# Mutations in a minibinder against a molybdopterin converting factor subunit

The target was the small subunit of molybdopterin converting factor from Promicromonosporaceae.

Target sequence: MPDQPTMTDRPIGQPTSEPTTGQDTQPVGLRYFAAARAALGRSEETLTVPPGATVADVVARLAAATPAAEPVLARCSVLLDGRRAAPADVVPAGASLDLLPPFAGG

Starting binder sequence: PRREVLRQIREAKTDAELIRILDDNFDEVVRIADALLRKLGDSEADIADYLSQFKRPKIDQHGFFLILAGEMKRNGMFPLLQ

The predicted pose of the binder on its target:
């Protein structure tokens, strides 16, 4: 008789969350506007970052993943949960970042 | 009304003053942002993306406006709108 679902769940070695190293990373929601959307080819995503990651760290990870976007990303203003953020600001788990390139003419 | 709101933005010295200008003049601020982005040559799609921030909760609107106003002051954009 298979009692598999209730009794013999002992695969401690199985990943219990995302295939990524969940204990060493946390989710961050990202939204991209204008030239950042164009350069990254998408309007939003969820990125996982180490605990204590800063805004600068998140931007650097995006640039590393899509090097052609680096010039646009380097110039973006960032909102962290709707508030202006500095590069050194820490991004908490589950936060949202909006990446806003400079307006034209600037 | 556009001239007056632009003057208030230009003369504001604090984030709190800017937020009050936005809250008191929301529709005109949105029109100013639209007009500015068009003068700067942004595409319709990009303008819509930027202006969508004004459809979010107030904290998001405040953050976006503070960035916009800061750029206007830093880059001397007020003459573009008279």
């Amino acid at each position: 008789m298979p009692d598999q679902p209730t009794m013999t769940d002992r695969p401690i070695g199985q990943p219990t969350s995302e295939p990524t190293t969940g204990q060493d990373t946390q989710p961050v929601g990202l939204r991209y506007f204008a030239a950042a959307r164009a350069a990254l080819g998408r309007s939003e995503e969820t990125l996982t970052v180490p605990p204590g990651a800063t805004v600068a760290d998140v931007v650097a990870r995006l640039a590393a993943a899509t090097p052609a976007a680096e010039p646009v990303l380097a110039r973006c203003s960032v909102l962290l949960d709707g508030r202006r953020a500095a590069p050194a600001d820490v991004v908490p788990a589950g936060a949202s970042l909006d990446l806003l390139p400079p307006f034209a003419g600037g | 009304p556009r001239r007056e709101v632009l003057r208030q933005i230009r003369e504001a010295k604090t984030d709190a003053e800017l937020i009050r200008i936005l809250d008191d003049n929301f529709d005109e601020v949105v029109r100013i942002a639209d007009a500015l982005l068009r003068k700067l040559g942004d595409s319709e799609a990009d303008i819509a993306d930027y202006l969508s921030q004004f459809k979010r909760p107030k904290i998001d609107q405040h953050g976006f406006f503070l960035i916009l106003a800061g750029e206007m002051k830093r880059n001397g954009m007020f003459p573009l709108l008279q």

All complexes were computer models, and the binding outcomes drawn from them were predictions rather than measurements.

## Round 1: Y50W

Binder Y50, in helix 4, lay against target A34, L100 and F103 and hydrogen-bonded to the P101 backbone. In terms of predicted binding, Y50W was a step backward from the parent, here the starting design. The variant could not be placed reliably. Tryptophan is larger and lacks the hydroxyl, so it probably fitted this site less well.

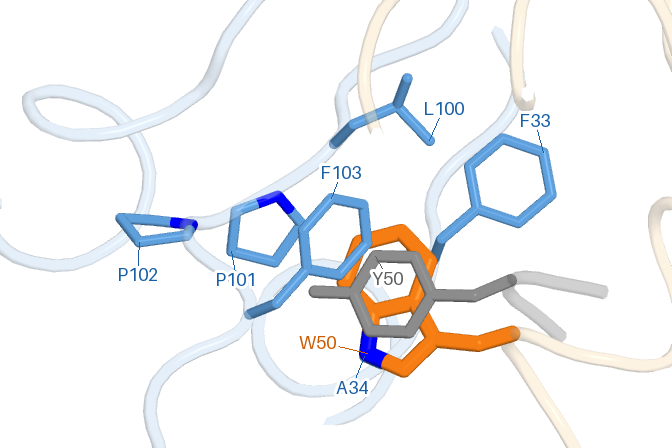
Y50W, with the old side chain gray, the new one orange, and target F33, A34 and L100 to F103 blue. These views use one predicted model apiece and draw its polar contacts as dashes; only those that persist from model to model count as bonds in the text.

## Round 2: L37I+D46L

Binder L37 (helix 3) contacted target F103, and binder D46 (helix 4) contacted target A34. Introducing L37I+D46L was predicted to lower binding sharply. No dependable binding geometry emerged. Altered packing at F103 or loss of the acidic group might have been responsible, but the two were not separated.

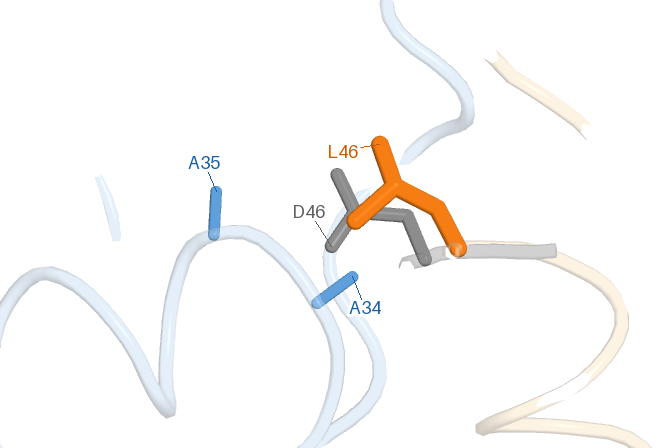
D46L beside target A34 and A35.

## Round 3: F64I

Binder F64, in helix 5, rested on target L100 and F103. With F64I applied, modelled binding was reduced. The new contacts were uncertain, but the shorter, branched isoleucine presumably covered these hydrophobic residues less fully than an aromatic ring.

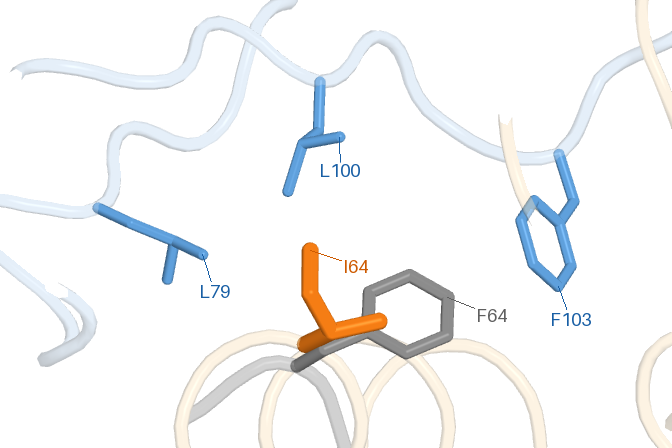
F64I with target L79, L100 and F103.

## Round 4: R56L

Binder loop residue R56 lay against target R31, bringing two positive charges together. Binding-wise, the R56L variant was predicted to be impaired. Its placement was unresolved, leaving the cause unclear. Removing an apparent charge repulsion may also have removed useful contact made by the long arginine side chain.

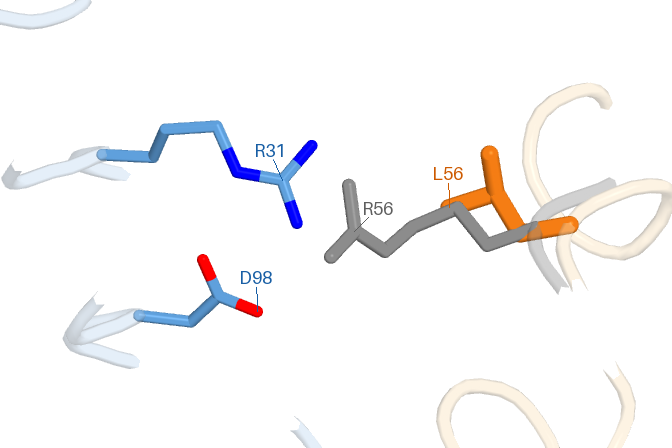
R56L overlaid on the parent's pose, with target R31 and D98.

## Round 5: L68A

Binder L68, in helix 5, touched target F103. When L68A was introduced, the prediction was much looser binding. Although no trustworthy complex was obtained, trimming leucine to a methyl group likely left a gap in the hydrophobic surface around F103.

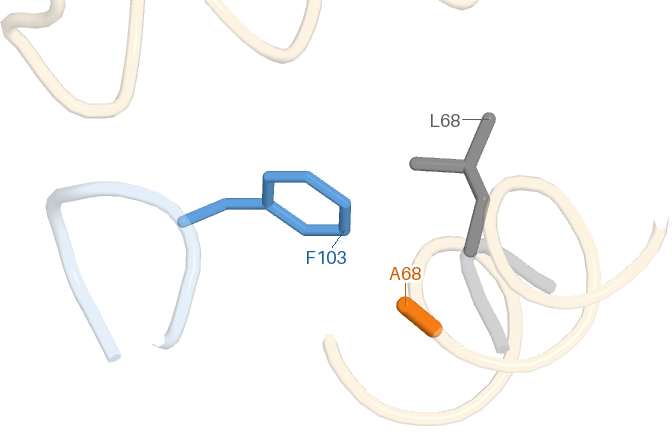
L68A overlaid on the parent's pose, with target F103.

## Round 6: Q53R+I67L

Binder Q53 (helix 4) grazed target R31, F33 and D98, while binder I67 (helix 5) sat against target S77, L79 and R84. In computed binding, Q53R+I67L fell behind the parent. The binder's orientation was uncertain. Either added positive charge near R31 or the changed branching at position 67 could have contributed.

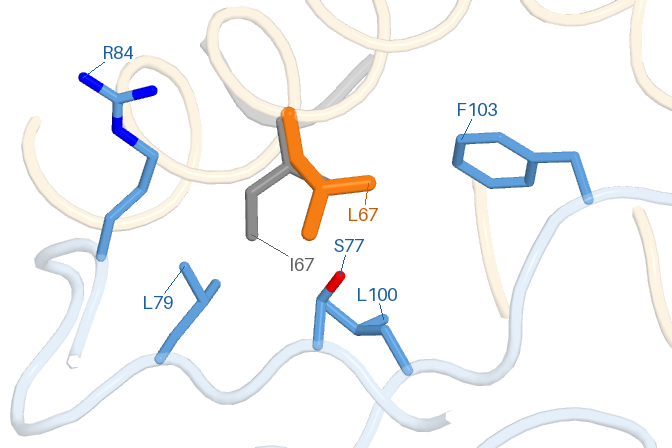
I67L among target S77, L79, R84, L100 and F103.

## Round 7: L37P+Y50Q

Binder L37 and Y50 both contacted target F103, with Y50 also reaching A34, L100 and the P101 backbone. Introducing L37P+Y50Q greatly lowered predicted binding. The model gave no reliable contacts. Proline tends to disrupt helices and glutamine offers no aromatic surface, so either mutation was a plausible cause.

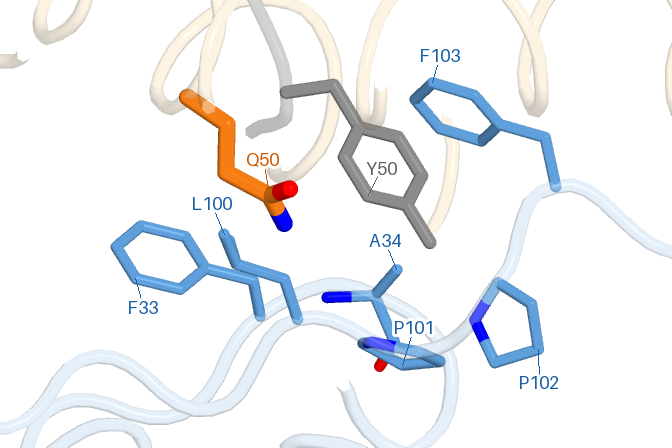
Y50Q with target F33, A34 and L100 to F103.

## Round 8: L66S+I67E

In binder helix 5, L66 brushed target R84, and I67 covered target S77, L79 and R84. With L66S+I67E applied, expected binding was strongly reduced. The complex was poorly defined. Replacing two nonpolar side chains with polar ones probably cost more packing than any attraction to R84 could repay.

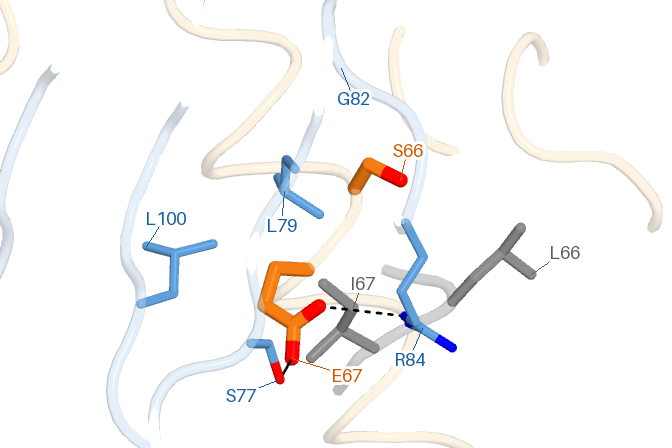
L66S+I67E with target S77, L79, G82, R84 and L100.

## Round 9: L66E

This round changed only binder L66, which made marginal contact with target R84. For binding, the L66E variant was computed to be impaired. No salt bridge could be established from its uncertain placement. Leucine's nonpolar surface may have mattered more than a charge complementary to the nearby arginine.

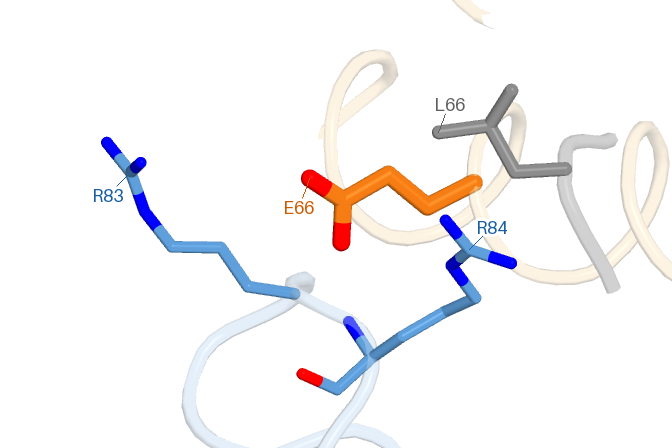
L66E overlaid on the parent's pose, with target R83 and R84.

## Round 10: Q53R

Binder Q53, in light contact with target R31, F33 and D98, was next mutated alone. When Q53R was introduced, looser binding was predicted, and the starting design remained the parent. The contacts were unresolved, but repulsion from R31 may have outweighed attraction to D98.

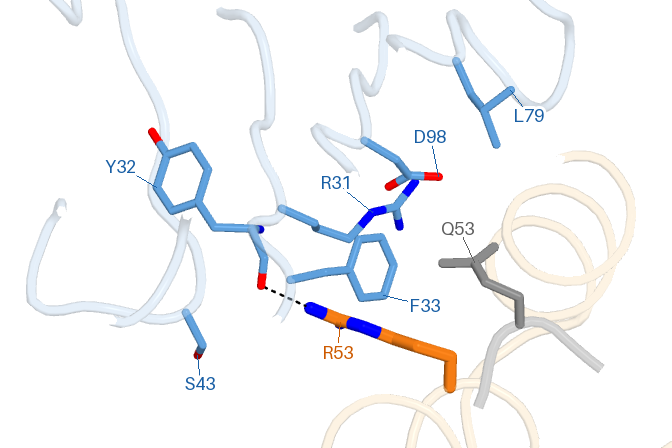
Q53R with nearby target residues, including R31, F33 and D98.

## Round 11: N75H

Binder N75, in helix 5, had no persistent contact with the target. In terms of predicted binding, N75H was a large improvement, and the variant became the parent.

H75 likewise made no steady contact, so the benefit appeared indirect. Binder E71 gained packing against target P102 and a hydrogen bond to the F103 backbone. Binder M77 met target A104, while binder L40 lost that contact and binder R56 stopped packing against target R31. Histidine may have helped this end of the helix settle against the target's C-terminal loop.

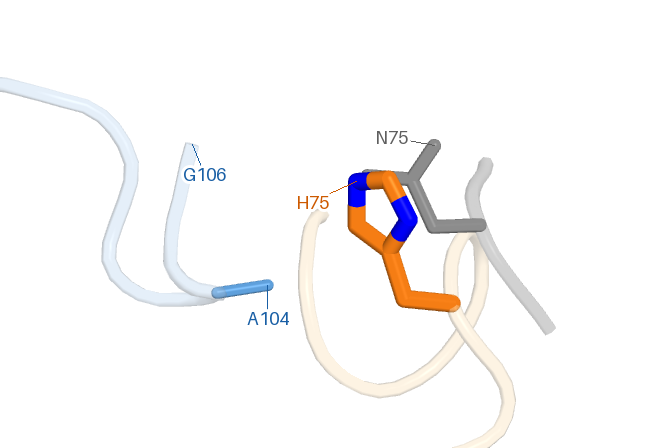
N75H with target A104 and G106.

## Round 12: D60T

Binder D60, in helix 5, skimmed target D81 and G82. Introducing D60T raised predicted binding, and it was carried forward with N75H.

T60 lightly touched target L79, G82 and D98. Binder L40, Q53 and I59 gained contacts with target A104, F33 and R83, respectively, although a backbone hydrogen bond between binder G63 and target G82 was lost. Removing a negative charge near D81 and D98, while keeping the side chain small, probably eased the approach.

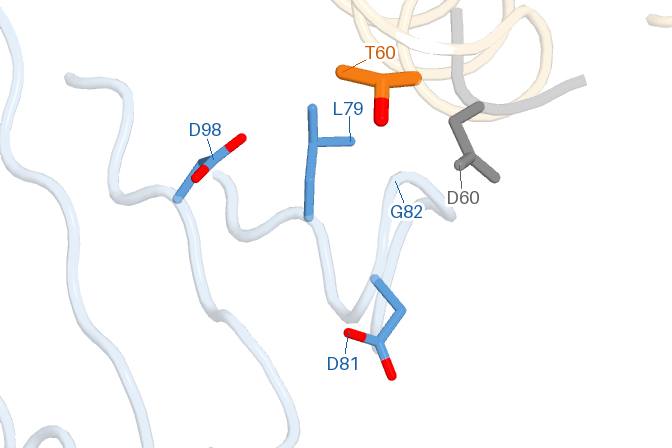
D60T with target L79, D81, G82 and D98.

## Round 13: T60M

Binder T60 sat at the edge of target L79, G82 and D98. With T60M applied, modelled binding was markedly reduced. M60 grazed only G82, and hydrogen bonds were lost from binder Q53 to target D98 and from binder E71 to the target F103 backbone. The longer side chain may have disturbed the seating of helix 5.

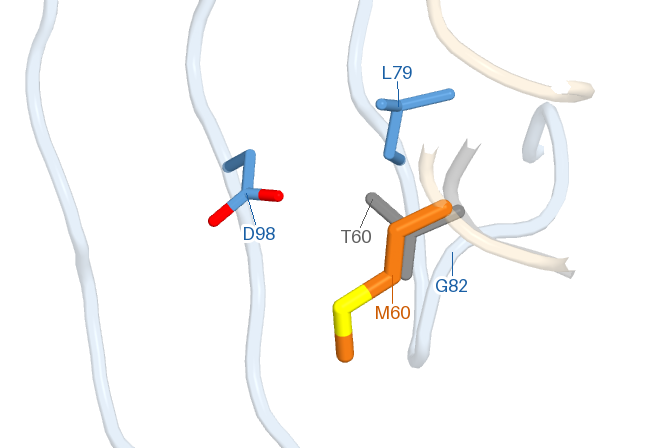
T60M with target L79, G82 and D98.

## Round 14: G63L

Binder G63, in helix 5, made faint contact with target L79, G82 and R84. Binding-wise, the G63L variant was predicted to be severely impaired. It had no well-defined position on the target. Leucine's branched, wholly nonpolar side chain may have been a poor match for the backbone and arginines of this target loop.

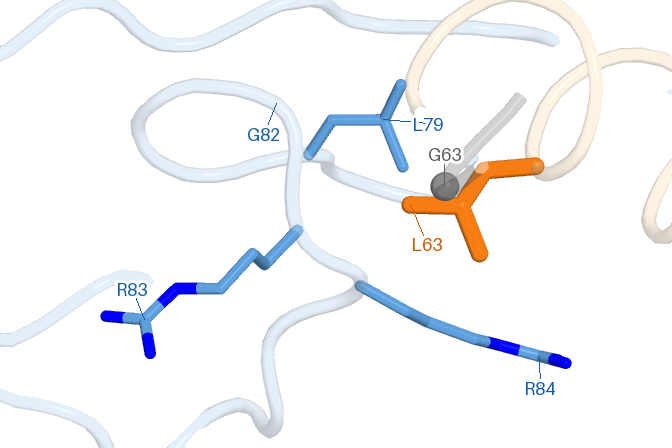
G63L with target L79, G82, R83 and R84.

## Round 15: E71M

Binder E71, in helix 5, contacted target P102 and F103 and hydrogen-bonded to the F103 backbone. When E71M was introduced, the computed result was far looser binding. M71 still touched F103, but the hydrogen bond and P102 contact disappeared. Binder L40, Q53 and F64 also lost interactions with target F103, D98 and L100, respectively, suggesting that the carboxylate had anchored the wider interface.

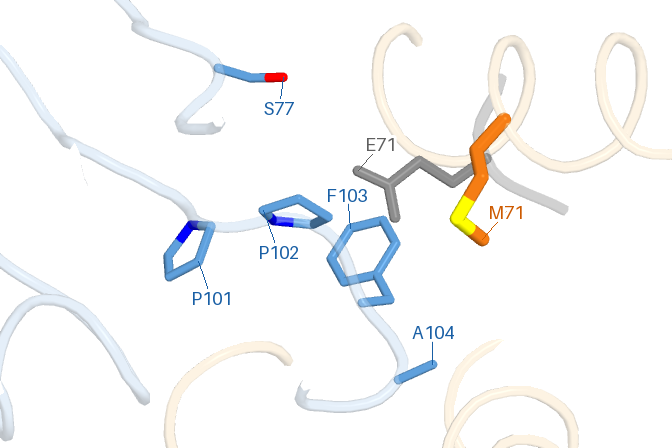
E71M with target S77 and P101 to A104.

## Round 16: D42Q+Q53L

Binder loop residue D42 scarcely reached target F103, while binder Q53 lay on target F33 and hydrogen-bonded to D98. In modelled binding, D42Q+Q53L was an improvement over the parent, and both mutations were kept.

Q42 formed a hydrogen bond to the F103 backbone, and L53 retained the F33 contact without the bond to D98. Glutamine's longer reach and leucine's hydrophobic match to F33 were both plausible benefits, but neither mutation was tested alone.

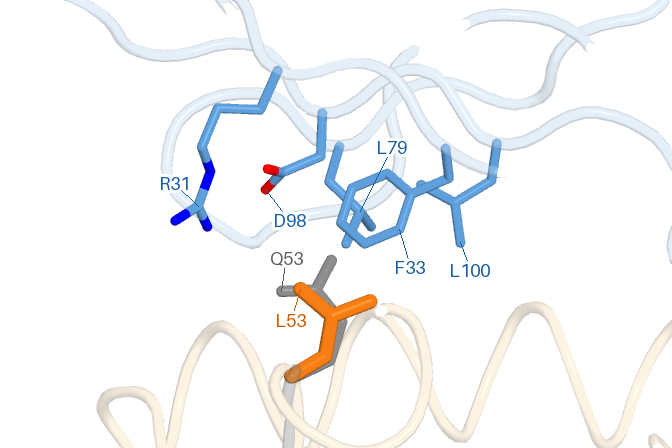
Q53L with target R31, F33, L79, D98 and L100.

## Round 17: D15E+D46W

Binder D15 (helix 2) formed a salt bridge with target R84, and binder D46 touched target A34 and paired with R37. Introducing D15E+D46W was predicted to lower binding substantially.

E15 kept its salt bridge, whereas W46 lost R37 and contacted target A34, P101 and F103. The binder shifted, gaining some contacts but losing those of its Y50, I59 and F64 with target F33, R83 and F103, respectively. The bulky indole may have driven this shift, although a role for D15E could not be excluded.

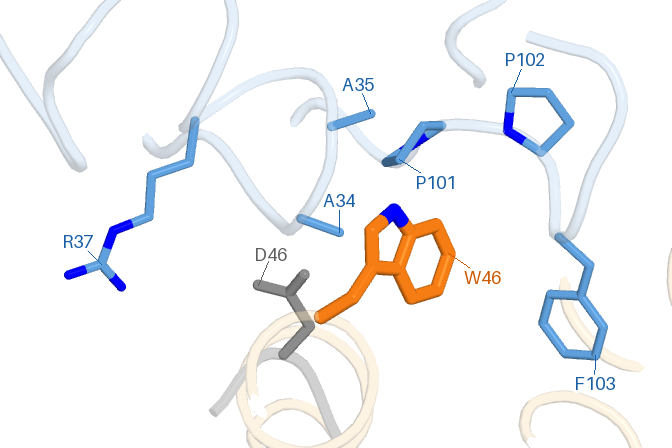
D46W with target A34, A35, R37 and P101 to F103.

## Round 18: I59A

Binder I59, in helix 5, leaned on target G82 and R83. With I59A applied, predicted binding was roughly maintained, and the parent was retained. A59 only brushed target D81 and G82, and binder R56 lost a salt bridge to target D98. These lost interactions apparently contributed little on balance.

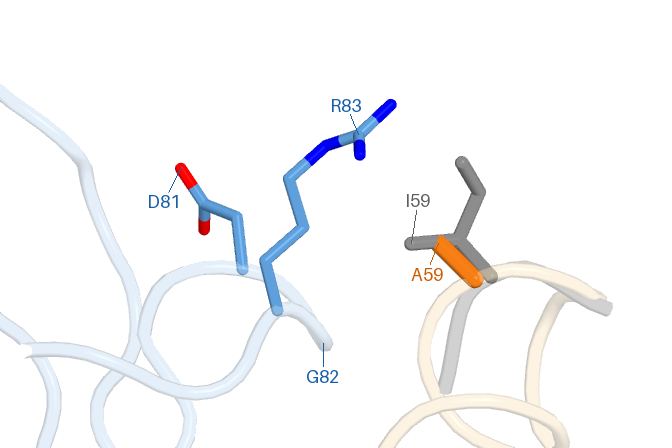
I59A with target D81, G82 and R83.

## Round 19: G63H

Binder G63 still made only glancing contact with target L79, G82 and R84. In expected binding, the G63H variant was essentially unchanged, and it was not adopted.

H63 lay against target R83 and R84 and hydrogen-bonded to the R84 backbone, while binder L53 reached target L100. Size alone therefore seemed not to explain G63L. A flat, polar ring perhaps made enough contacts to offset the cost of accommodating it.

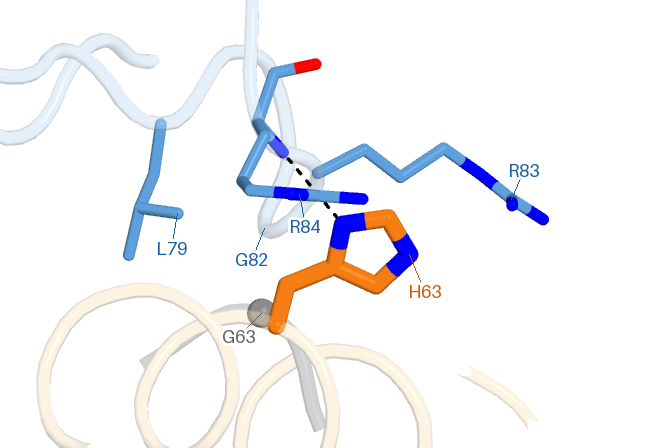
G63H with target L79, G82, R83 and R84.

## D42Q+Q53L+D60T+N75H and the target's preferences

The best design came from round 16 and was predicted to bind far better than the start, with a confidently modelled interface.

Final binder sequence: PRREVLRQIREAKTDAELIRILDDNFDEVVRIADALLRKLGQSEADIADYLSLFKRPKITQHGFFLILAGEMKRHGMFPLLQ

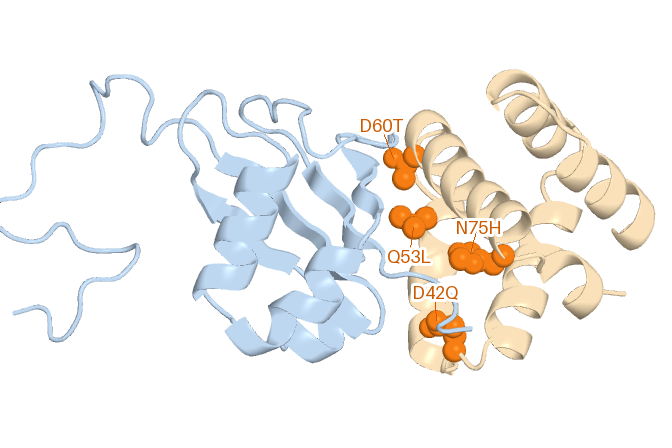
The final complex, with the target pale blue, the binder pale orange, and the D42Q, Q53L, D60T and N75H side chains as orange spheres.

The predictions favored enclosing target F103 with nonpolar binder residues: aromatic Y50 and F64, which also covered target L100, and aliphatic L37, L40, I67 and L68. They also favored polar partners for the F103 backbone, namely binder E71 and Q42, the latter tested only together with leucine at 53 against target F33. Acidic binder D15 and D46 paired with target R84 and R37. A small, neutral threonine was preferred at binder position 60, and histidine at 75 despite its lack of steady contact. Position 59 tolerated alanine, and 63 accepted glycine or histidine.

The predictions disfavored shrinking or reshaping the side chains around F103, replacing the nonpolar pair at binder 66 and 67 with polar residues, and placing arginine at 53, leucine at 56 or 63, or methionine at 60 or 71. Hydrophobic replacements for D46 also fared poorly, although only in double mutants.